Target, a thioesterase domain-containing protein from Bacillales: MEPKNAVSPQFQHLMERARNTFWEYLGCEIVEAAADKVVVRLVAQQHHLNLIGIVHGGVTSSMLDNAMGVVLMLARPDDKIVTTNLNVQFVAPMQPGELYVTAEIVHQSRKMLTAIGRVTDAEGRLGTFGTGTFRVI

Starting minibinder, 72 residues: SFEELAEEFREIVEKMPSDEEEFIIKENYFVQVGNQMLASSLDPGAEEEYSKFMDLLDDIEDDFEERLERNR

Here is the predicted structure of the unmutated complex.
Amino acid sequence: MEPKNAVSPQFQHLMERARNTFWEYLGCEIVEAAADKVVVRLVAQQHHLNLIGIVHGGVTSSMLDNAMGVVLMLARPDDKIVTTNLNVQFVAPMQPGELYVTAEIVHQSRKMLTAIGRVTDAEGRLGTFGTGTFRVI
Amino acid sequence: SFEELAEEFREIVEKMPSDEEEFIIKENYFVQVGNQMLASSLDPGAEEEYSKFMDLLDDIEDDFEERLERNR
Repeated sequence: MEPKNAVSPQFQHLMERARNTFWEYLGCEIVEAAADKVVVRLVAQQHHLNLIGIVHGGVTSSMLDNAMGVVLMLARPDDKIVTTNLNVQFVAPMQPGELYVTAEIVHQSRKMLTAIGRVTDAEGRLGTFGTGTFRVI
Repeated sequence: SFEELAEEFREIVEKMPSDEEEFIIKENYFVQVGNQMLASSLDPGAEEEYSKFMDLLDDIEDDFEERLERNR
């Protein structure tokens, strides 16, 4: 499924920048993008699992960081932003298969930007959520 | 409360030495606490209070940066 604004110049530039990066390596795909919200899908496979066979906490943390970064980059296309703080809460084990992270902008100050995110499975069950703080460099 | 958290940070910054690395570490701690409070809140006004908190942190950082410039 392609996002609603898949042909916009900003979206196309973002997809080009994602090539050969951690975003692509991890398997992230934007499936919805709006002014202050994005949804990113990752199909969790064997290499995303931890030693007990559920989705690795680092994978869902990375989904949060990736999606939060993207929603902020779309809102601030002329700025370079970096993650300075990521607070992650793991509330249920997540199984392999389709995972979705929804990231939303909470606040943009002069120096700092905040987003929140929720990682759910295909049935909408929450497994991981968090907040991220970013700075303009 | 978010307001109390910001005031606590201001007081710490006023008493700390003019040390940029120490400021960044302390600021990140207070940001982390504020983010955790936001994430766990059921209060519908929490995002507005959080936003005020983050704006106050910007102001505190501006004041600290001026102090760094004066003390060079």

The site on the target comprised strand residues Thr84, Asn85, Asn87, Val106, His107, Met112, Thr114, Ile116, Phe129, Thr131, Thr133 and Arg135, plus loop residues Ser109, Arg110 and Lys111. All structures and changes in binding described here were computed, not measured.

Each design was made by mutating the parent sequence, meaning the best binder up to that point. Residues numbered 72 or below belong to the binder, and higher numbers to the target. The starting binder could not be placed reliably on the target.

## Design 1

For the Glu47→Leu + Tyr50→Arg variant, predicted binding strength shrank. Both mutations lay in helix 3, one replacing an acid with a hydrophobic side chain and the other an aromatic ring with a positive charge. Neither this design nor the start had a dependable pose, so contacts could not explain the loss. The starting sequence was kept.

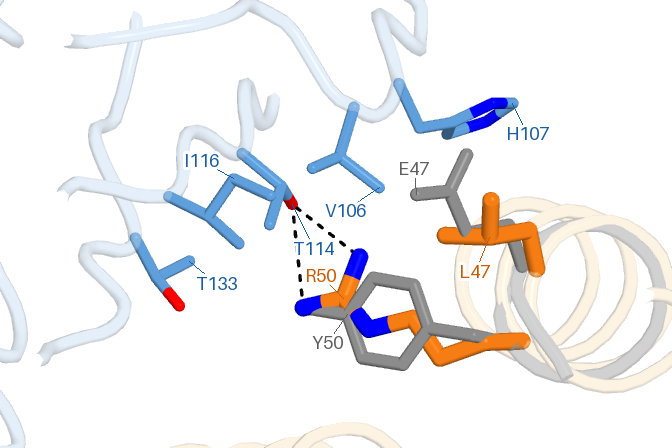
Tyr50→Arg and Glu47→Leu, with old side chains in gray, new ones in orange, and target residues Val106, His107, Thr114, Ile116 and Thr133 in blue. The close-ups each come from a single predicted structure, whose polar contacts are dashed; the text goes by what most predictions agree on, which may be fewer bonds.

## Design 2

Gln32→Ser + Asp58→Glu vs. the parent sequence: modelled binding was stronger. A defined pose emerged. In helix 3, Glu58 formed a salt bridge with target Arg110, hydrogen-bonded to Ser109 and the Lys111 backbone, and rested against Lys111 and Met112. In helix 2, Ser32 only grazed Asn85 and Asn87. Glutamate's longer reach plausibly suited the basic loop, although the mutations were not separated. Both were carried forward.

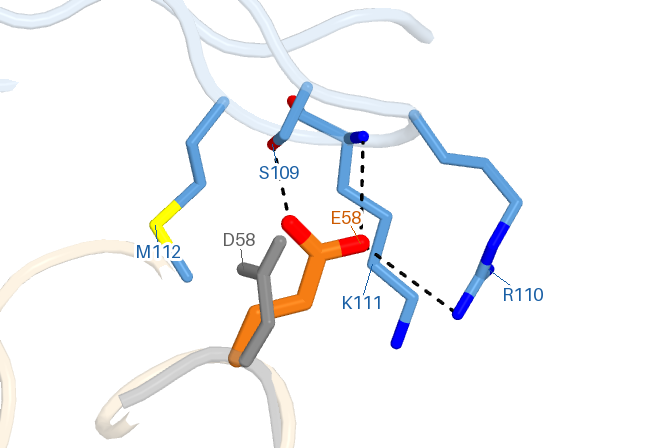
Asp58→Glu with target Ser109, Arg110, Lys111 and Met112.

## Design 3

Note on Asp55→Asn: predicted binding went up. In helix 3, Asp55 had hydrogen-bonded to target His107, whereas the neutral amide only brushed His107 and Ser109. The histidine instead gained packing from binder Tyr50 and a hydrogen bond from Ser51, while Glu58 lost its packing against Met112. The rearrangement around His107 may have outweighed the lost bond. This became the parent sequence.

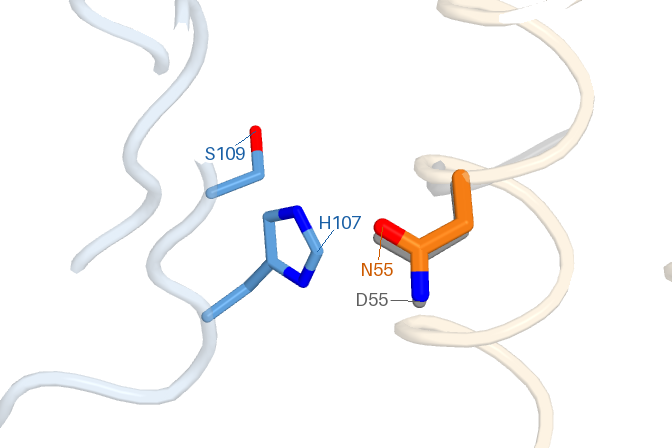
Asp55→Asn with target His107 and Ser109.

## Design 4

For the Glu58→Arg variant, computed binding strength shrank sharply. Glu58 had engaged the target's Ser109–Lys111 loop, and with arginine there the binder had no reliable placement. A positive charge facing Arg110 and Lys111 probably turned attraction into repulsion, and arginine could not accept hydrogen bonds as the carboxylate had. The mutation was dropped.

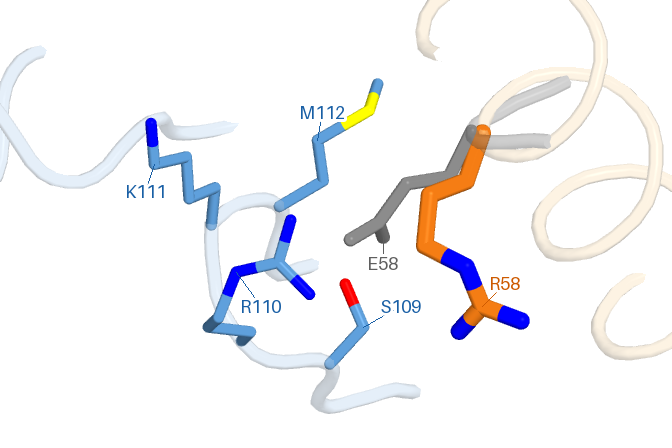
Glu58→Arg with target Ser109, Arg110, Lys111 and Met112.

## Design 5

Ile24→Phe + Ser32→Thr vs. the parent sequence: predicted binding was stronger. Ile24 had made no lasting contact, while Phe24 lightly touched target Thr84 and Arg135. Further along helix 2, Thr32 turned a glancing contact into a hydrogen bond with target Asn85, and binder Asn28 gained one there too. Glu58 lost its bond to the Lys111 backbone. Either mutation could have supplied the benefit, and both were kept.

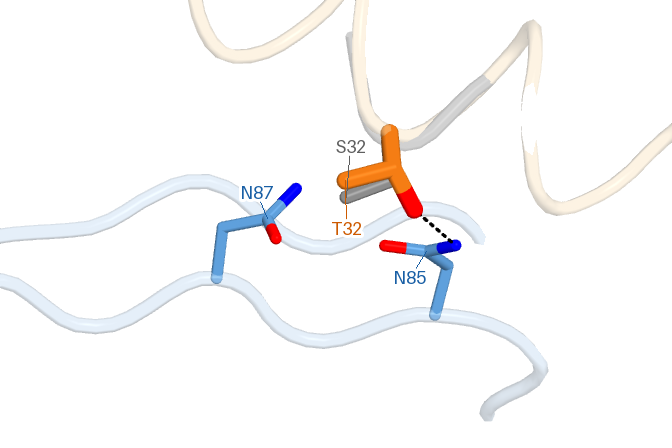
Ser32→Thr with target Asn85 and Asn87.

## Design 6

Note on Tyr29→Met + Asn35→Gln + Tyr50→Phe + Ser51→Glu: modelled binding went down steeply. No trustworthy pose remained. Tyr29 had lacked a steady partner, but Asn35 had hydrogen-bonded to target Thr133, Tyr50 to Thr114, and Ser51 to His107. Lengthening the amide, deleting the tyrosine hydroxyl or replacing serine with a larger acid could each have disrupted these bonds. None of the mutations was retained.

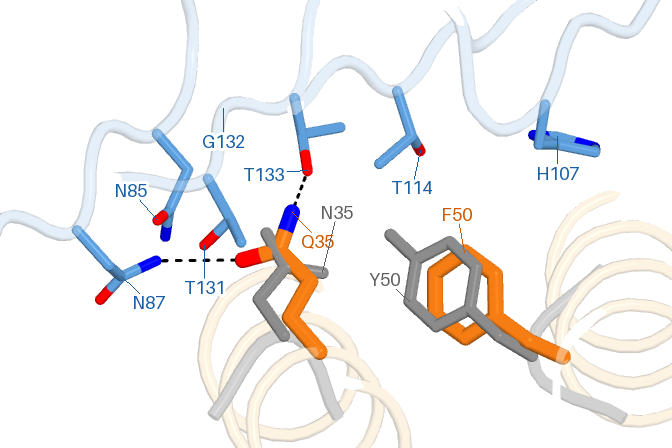
Asn35→Gln and Tyr50→Phe with target residues including Asn85, Asn87, His107, Thr114, Thr131 and Thr133.

## Design 7

For the Ala39→Val variant, predicted binding strength persisted at about the same level. In helix 2, alanine had skimmed target Phe129 and Thr131, and the larger valine packed against the Phe129 ring. The extra hydrophobic contact was accommodated but brought no clear advantage, so the parent sequence kept Ala39.

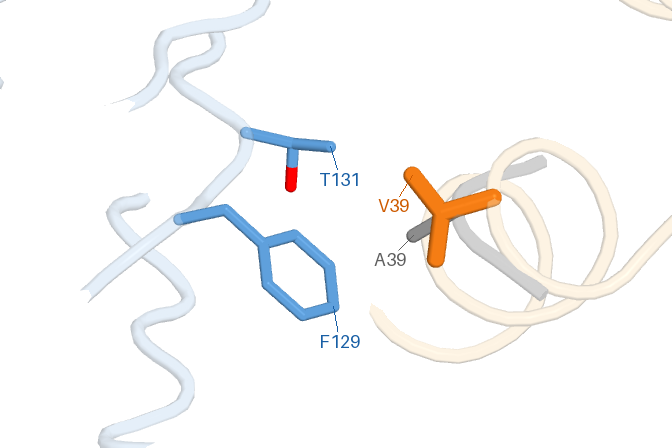
Ala39→Val with target Phe129 and Thr131.

## Design 8

Glu27→Trp + Glu58→Tyr vs. the parent sequence: computed binding was far weaker. Glu27 in helix 2 had paired with target Arg135, and Glu58 with Arg110. With bulky, uncharged aromatics in their place, the binder had no well-defined pose. Losing the acid at 58 was a likely cause, given design 4, but Trp27 may have contributed. Both were discarded.

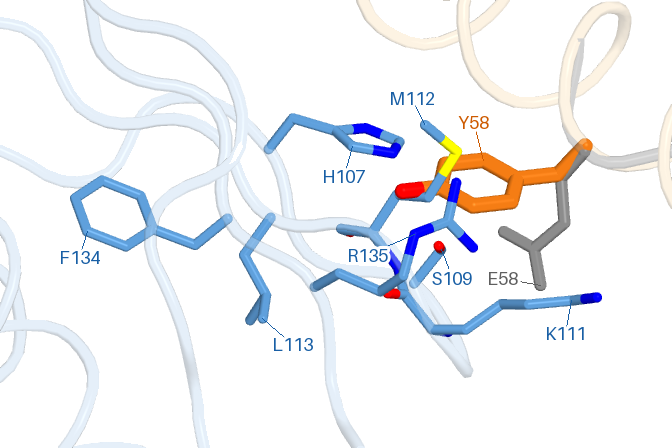
Glu58→Tyr, overlaid on the parent sequence's pose, with target residues including His107, Ser109, Lys111, Met112 and Arg135.

## Design 9

Note on Phe24→Ser + Val31→Thr + Asn55→Leu + Glu61→Asp: predicted binding roughly stayed put. In helix 2, Ser24 gave up phenylalanine's light contacts, and Thr31 hydrogen-bonded to target Asn85 where valine had packed, while still lying against Thr133. In helix 3, Leu55 sat more fully against His107, and Asp61 preserved the salt bridges to Lys111 and Arg135.

Elsewhere, binder Ala39 settled against Phe129, Glu58 regained its bond to the Lys111 backbone, and Glu47 lost its packing against Val106. Gains and losses may have cancelled. The parent sequence was unchanged.

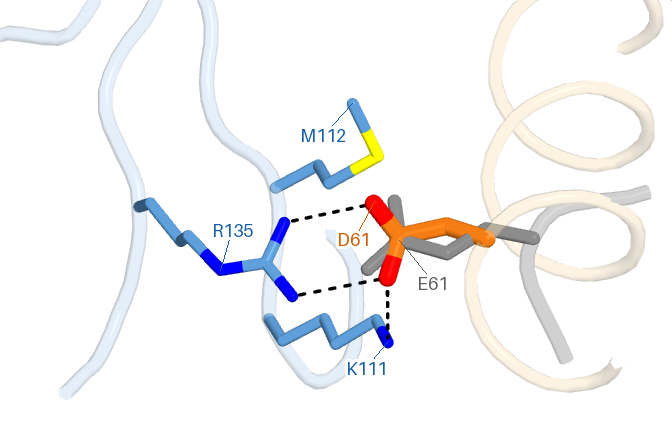
Glu61→Asp with target Lys111, Met112 and Arg135.

## Design 10

For the Glu27→Tyr + Asn35→Ser + Leu38→Phe + Asp62→Ala variant, modelled binding strength shrank greatly. Tyr27 traded the salt bridge with target Arg135 for packing against Met112. Ser35 bonded to Asn85 and Asn87, leaving asparagine's partners Thr131 and Thr133. Phe38 pressed against Val106, Ile116 and Thr131, where leucine had made only faint contact.

In helix 3, Ala62 lost the salt bridges to Arg110 and Lys111. Binder Asn28 and Val31 also let go of Asn85. The added aromatic packing apparently could not offset the disrupted polar contacts, and the design was set aside.

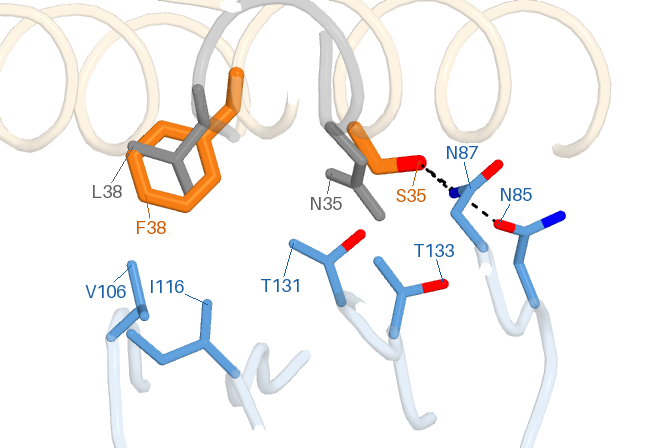
Asn35→Ser and Leu38→Phe with target Asn85, Asn87, Val106, Ile116, Thr131 and Thr133.

## Design 11

Phe24→Asp vs. the parent sequence: predicted binding was weaker. The light contacts with target Thr84 and Arg135 vanished, no salt bridge replaced them, and binder Asn28 lost its backbone hydrogen bond with Asn85. Serine had been tolerated here among other mutations in design 9, so the cost may have come from introducing aspartate as well as from removing the ring. Phe24 stayed.

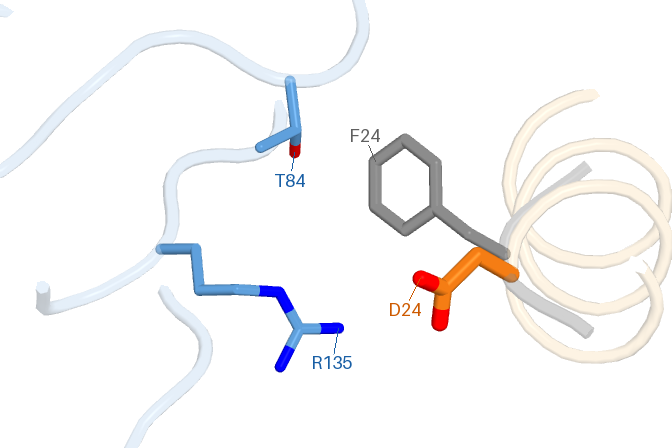
Phe24→Asp with target Thr84 and Arg135.

## Design 12

Note on Glu27→Leu: computed binding went up. The salt bridge with target Arg135 gave way to a marginal contact. Binder Asn28 lost a hydrogen bond to Asn85 but kept the backbone one, while Glu58 recovered its bond to the Lys111 backbone. These contacts did not clearly explain the gain, although exposed salt bridges often contribute little and leucine favors helices. Leu27 entered the parent sequence.

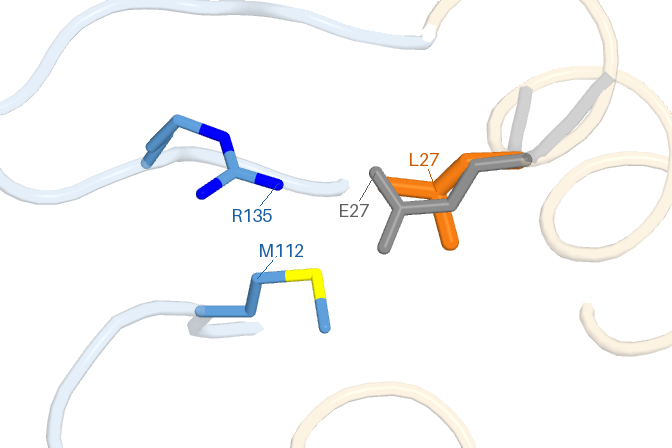
Glu27→Leu with target Met112 and Arg135.

## Design 13

For the Leu27→Met + Glu58→Asp + Glu61→Asp + Asp62→Ser variant, predicted binding strength fell a long way. The shorter Asp58 still bonded to target Ser109 but no longer held Arg110 or Lys111. Ser62 offered a hydrogen bond to Arg110 in place of the salt bridges to that loop. Asp61 kept its charged partners, Met27 lay against Met112 instead of grazing Arg135, and binder Glu65 gained a salt bridge with Arg135. A looser grip on the basic loop was the likeliest explanation. Nothing was carried forward.

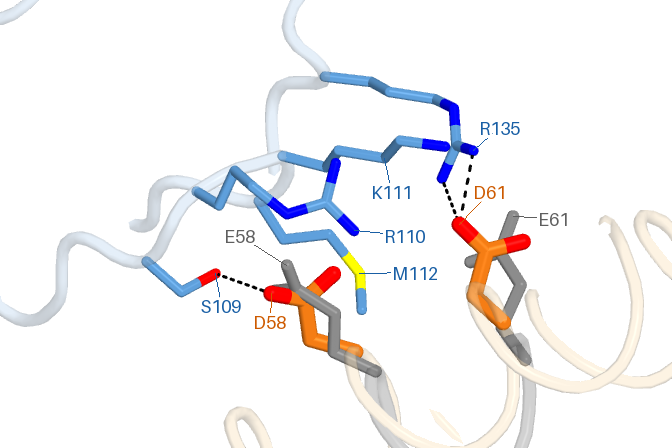
Glu58→Asp and Glu61→Asp with target Ser109, Arg110, Lys111, Met112 and Arg135.

## Design 14

Leu38→Val + Ser51→Asn vs. the parent sequence: modelled binding was much weaker. Leu38 had by now been packing against target Val106, which valine did not reach. Asn51 kept the hydrogen bond to His107 and added packing there. Binder Ala39 gained contact with Phe129, while Val31 lost its packing against Asn85. The short, branched valine in helix 2 was a plausible cause, though Asn51 could not be cleared. Both were dropped.

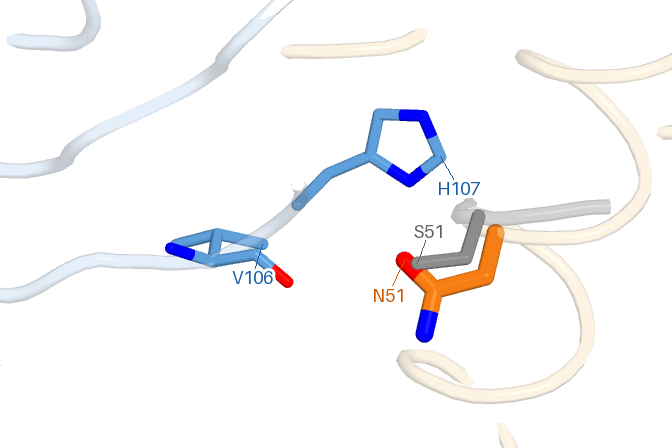
Ser51→Asn with target Val106 and His107.

## Design 15

Note on Thr32→Ser: predicted binding stayed about where it was. The hydrogen bond from position 32 moved from target Asn85 to Asn87. With these amides side by side on the strand, either small hydroxyl residue seemed able to find a partner. The parent sequence kept Thr32.

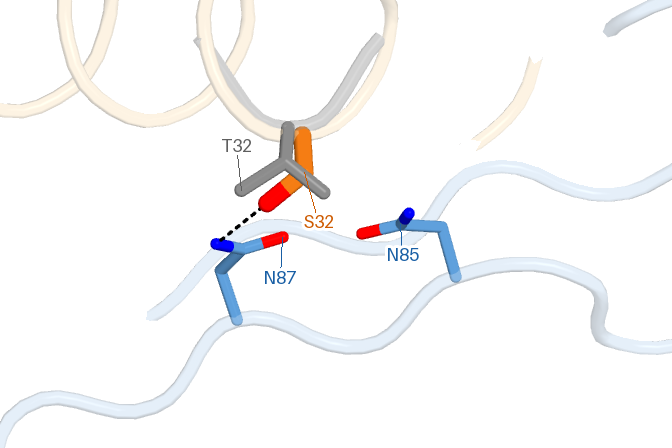
Thr32→Ser with target Asn85 and Asn87.

## Design 16

For the Leu38→Asn + Leu57→Tyr + Glu58→Ala + Glu65→Asp variant, computed binding strength shrank severely. The binder could no longer be positioned with confidence. Ala58 lacked the carboxylate that had held the target loop, and Asn38 put a polar group where leucine had met Val106. In helix 3, Tyr57 added bulk near Met112 and Asp65 shortened a partner of Lys111. The loss fitted earlier changes at 58 but could not be assigned to one mutation. None was kept.

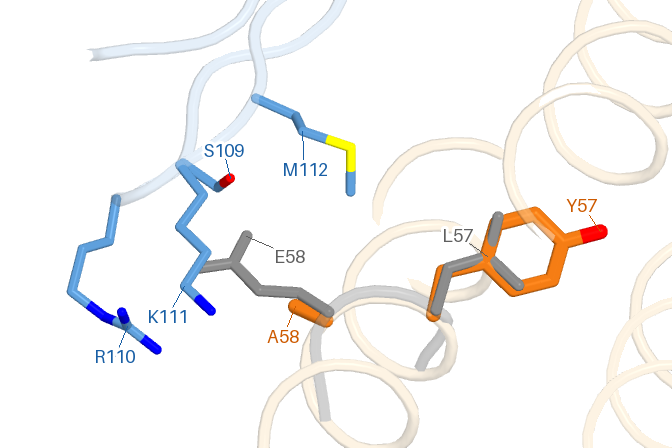
Glu58→Ala and Leu57→Tyr, overlaid on the parent sequence's pose, with target Ser109, Arg110, Lys111 and Met112.

## Design 17

Ser18→Asp + Thr32→Ser + Ala39→Val + Glu47→Val vs. the parent sequence: predicted binding was stronger. Ser32 switched from target Asn85 to side-chain and backbone hydrogen bonds with Asn87, Val39 packed against Phe129, and binder Asn35 gained a hydrogen bond to Thr131. Val47 touched Val106 less than glutamate had, and loop position 18 had no stable target contact before or after.

The mutations at 32 and 39 had each been about neutral alone, so the gain presumably came from the others or from the combination. This became the parent sequence.

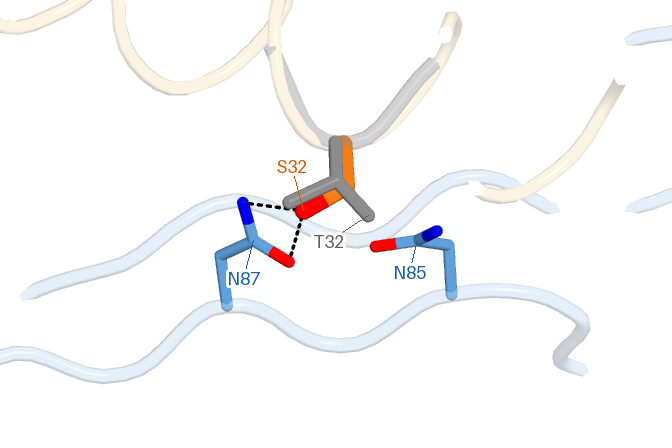
Thr32→Ser with target Asn85 and Asn87.

## Design 18

Note on Leu27→Phe + Asn28→Ile + Asp62→Glu + Glu65→Pro: modelled binding went down heavily. The pose became uncertain. Previously, Leu27 had grazed target Arg135, Asn28 had made a backbone hydrogen bond with Asn85, and Asp62 and Glu65 had paired with the basic loop. Proline removed a charge and may have distorted helix 3, though the other mutations could also have spoiled the fit. The design was discarded.

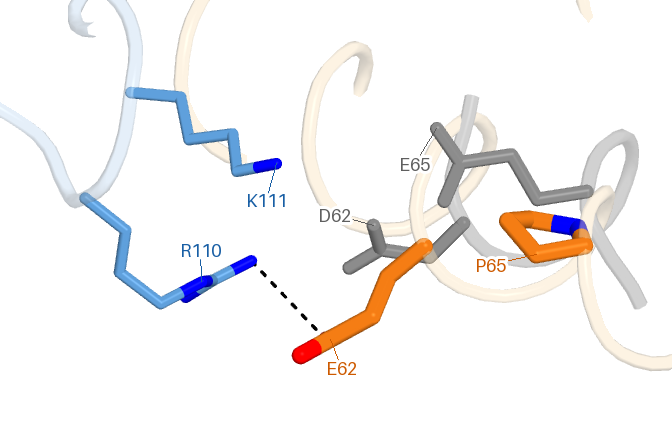
Asp62→Glu and Glu65→Pro with target Arg110 and Lys111.

## Design 19

For the Leu27→Tyr + Tyr50→Phe variant, predicted binding strength shrank substantially. Phe50 still lay against target Val106 and Thr114, but lost tyrosine's hydrogen bond to Thr114 and its packing with His107. Tyr27 only skimmed Met112 and Arg135. Binder Ser51 and Asn55 gained contacts with His107, while Met54 came away from Met112. The missing hydroxyl was a plausible cause, but its effect was not separated from that of Tyr27. The parent sequence stood.

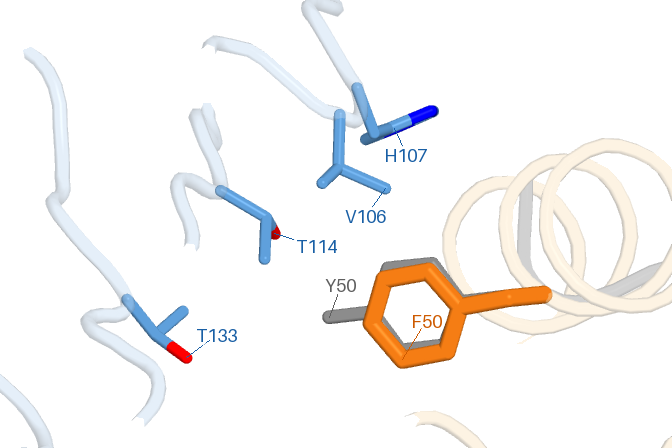
Tyr50→Phe with target Val106, His107, Thr114 and Thr133.

## Resulting sequence

Design 17 was the best overall, with far stronger predicted binding than the start: SFEELAEEFREIVEKMPDDEEEFFIKLNYFVSVGNQMLVSSLDPGAVEEYSKFMNLLEDIEDDFEERLERNR

It carried Ser18→Asp + Ile24→Phe + Glu27→Leu + Gln32→Ser + Ala39→Val + Glu47→Val + Asp55→Asn + Asp58→Glu, and met the target through helices 2 and 3 in a confidently modelled interface.

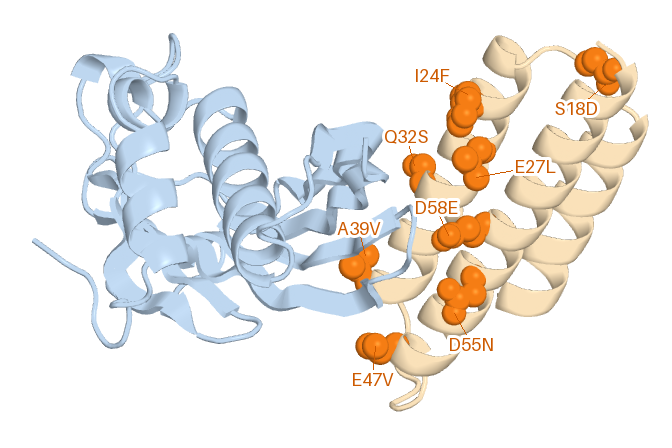
The whole final complex, with the target in pale blue, the binder in pale orange, and side chains that differ from the start as orange spheres.

## What the target wanted

The predictions favored an acidic patch on binder helix 3 facing the target's Ser109–Lys111 loop and Arg135. Glu58 had the clearest support, apparently supplying both the charge and the reach for that loop. Beside it, Asp62 paired with Arg110 and Lys111, Glu65 with Lys111, and either acid at 61 with Lys111 and Arg135. Earlier in the helix, the favored arrangement had Tyr50 packing against Val106 and His107 while bonding to Thr114, Ser51 bonding to His107, and Met54 covering His107 and Met112.

On helix 2, the predictions favored compact polar side chains against the target's polar strands: Asn28 by Asn85, serine or threonine at 32 by Asn85 and Asn87, and Asn35 by Thr131 and Thr133. Hydrophobic residues surrounded them, with Val31 against Asn85 and Thr133, Leu38 near Val106, and alanine or valine at 39 by Phe129. Phenylalanine at 24 and leucine at 27 were preferred to the acids tried there, despite the nearby Arg135.

The predictions argued most directly against a positive charge at 58 and aspartate at 24. Removing or shortening the acid at 58, replacing Asn35, Leu38, Tyr50, Ser51 or Asp62, and placing an aromatic at 27 all accompanied losses, though only in combination with other mutations. Extra packing alone was no guarantee of better predicted binding.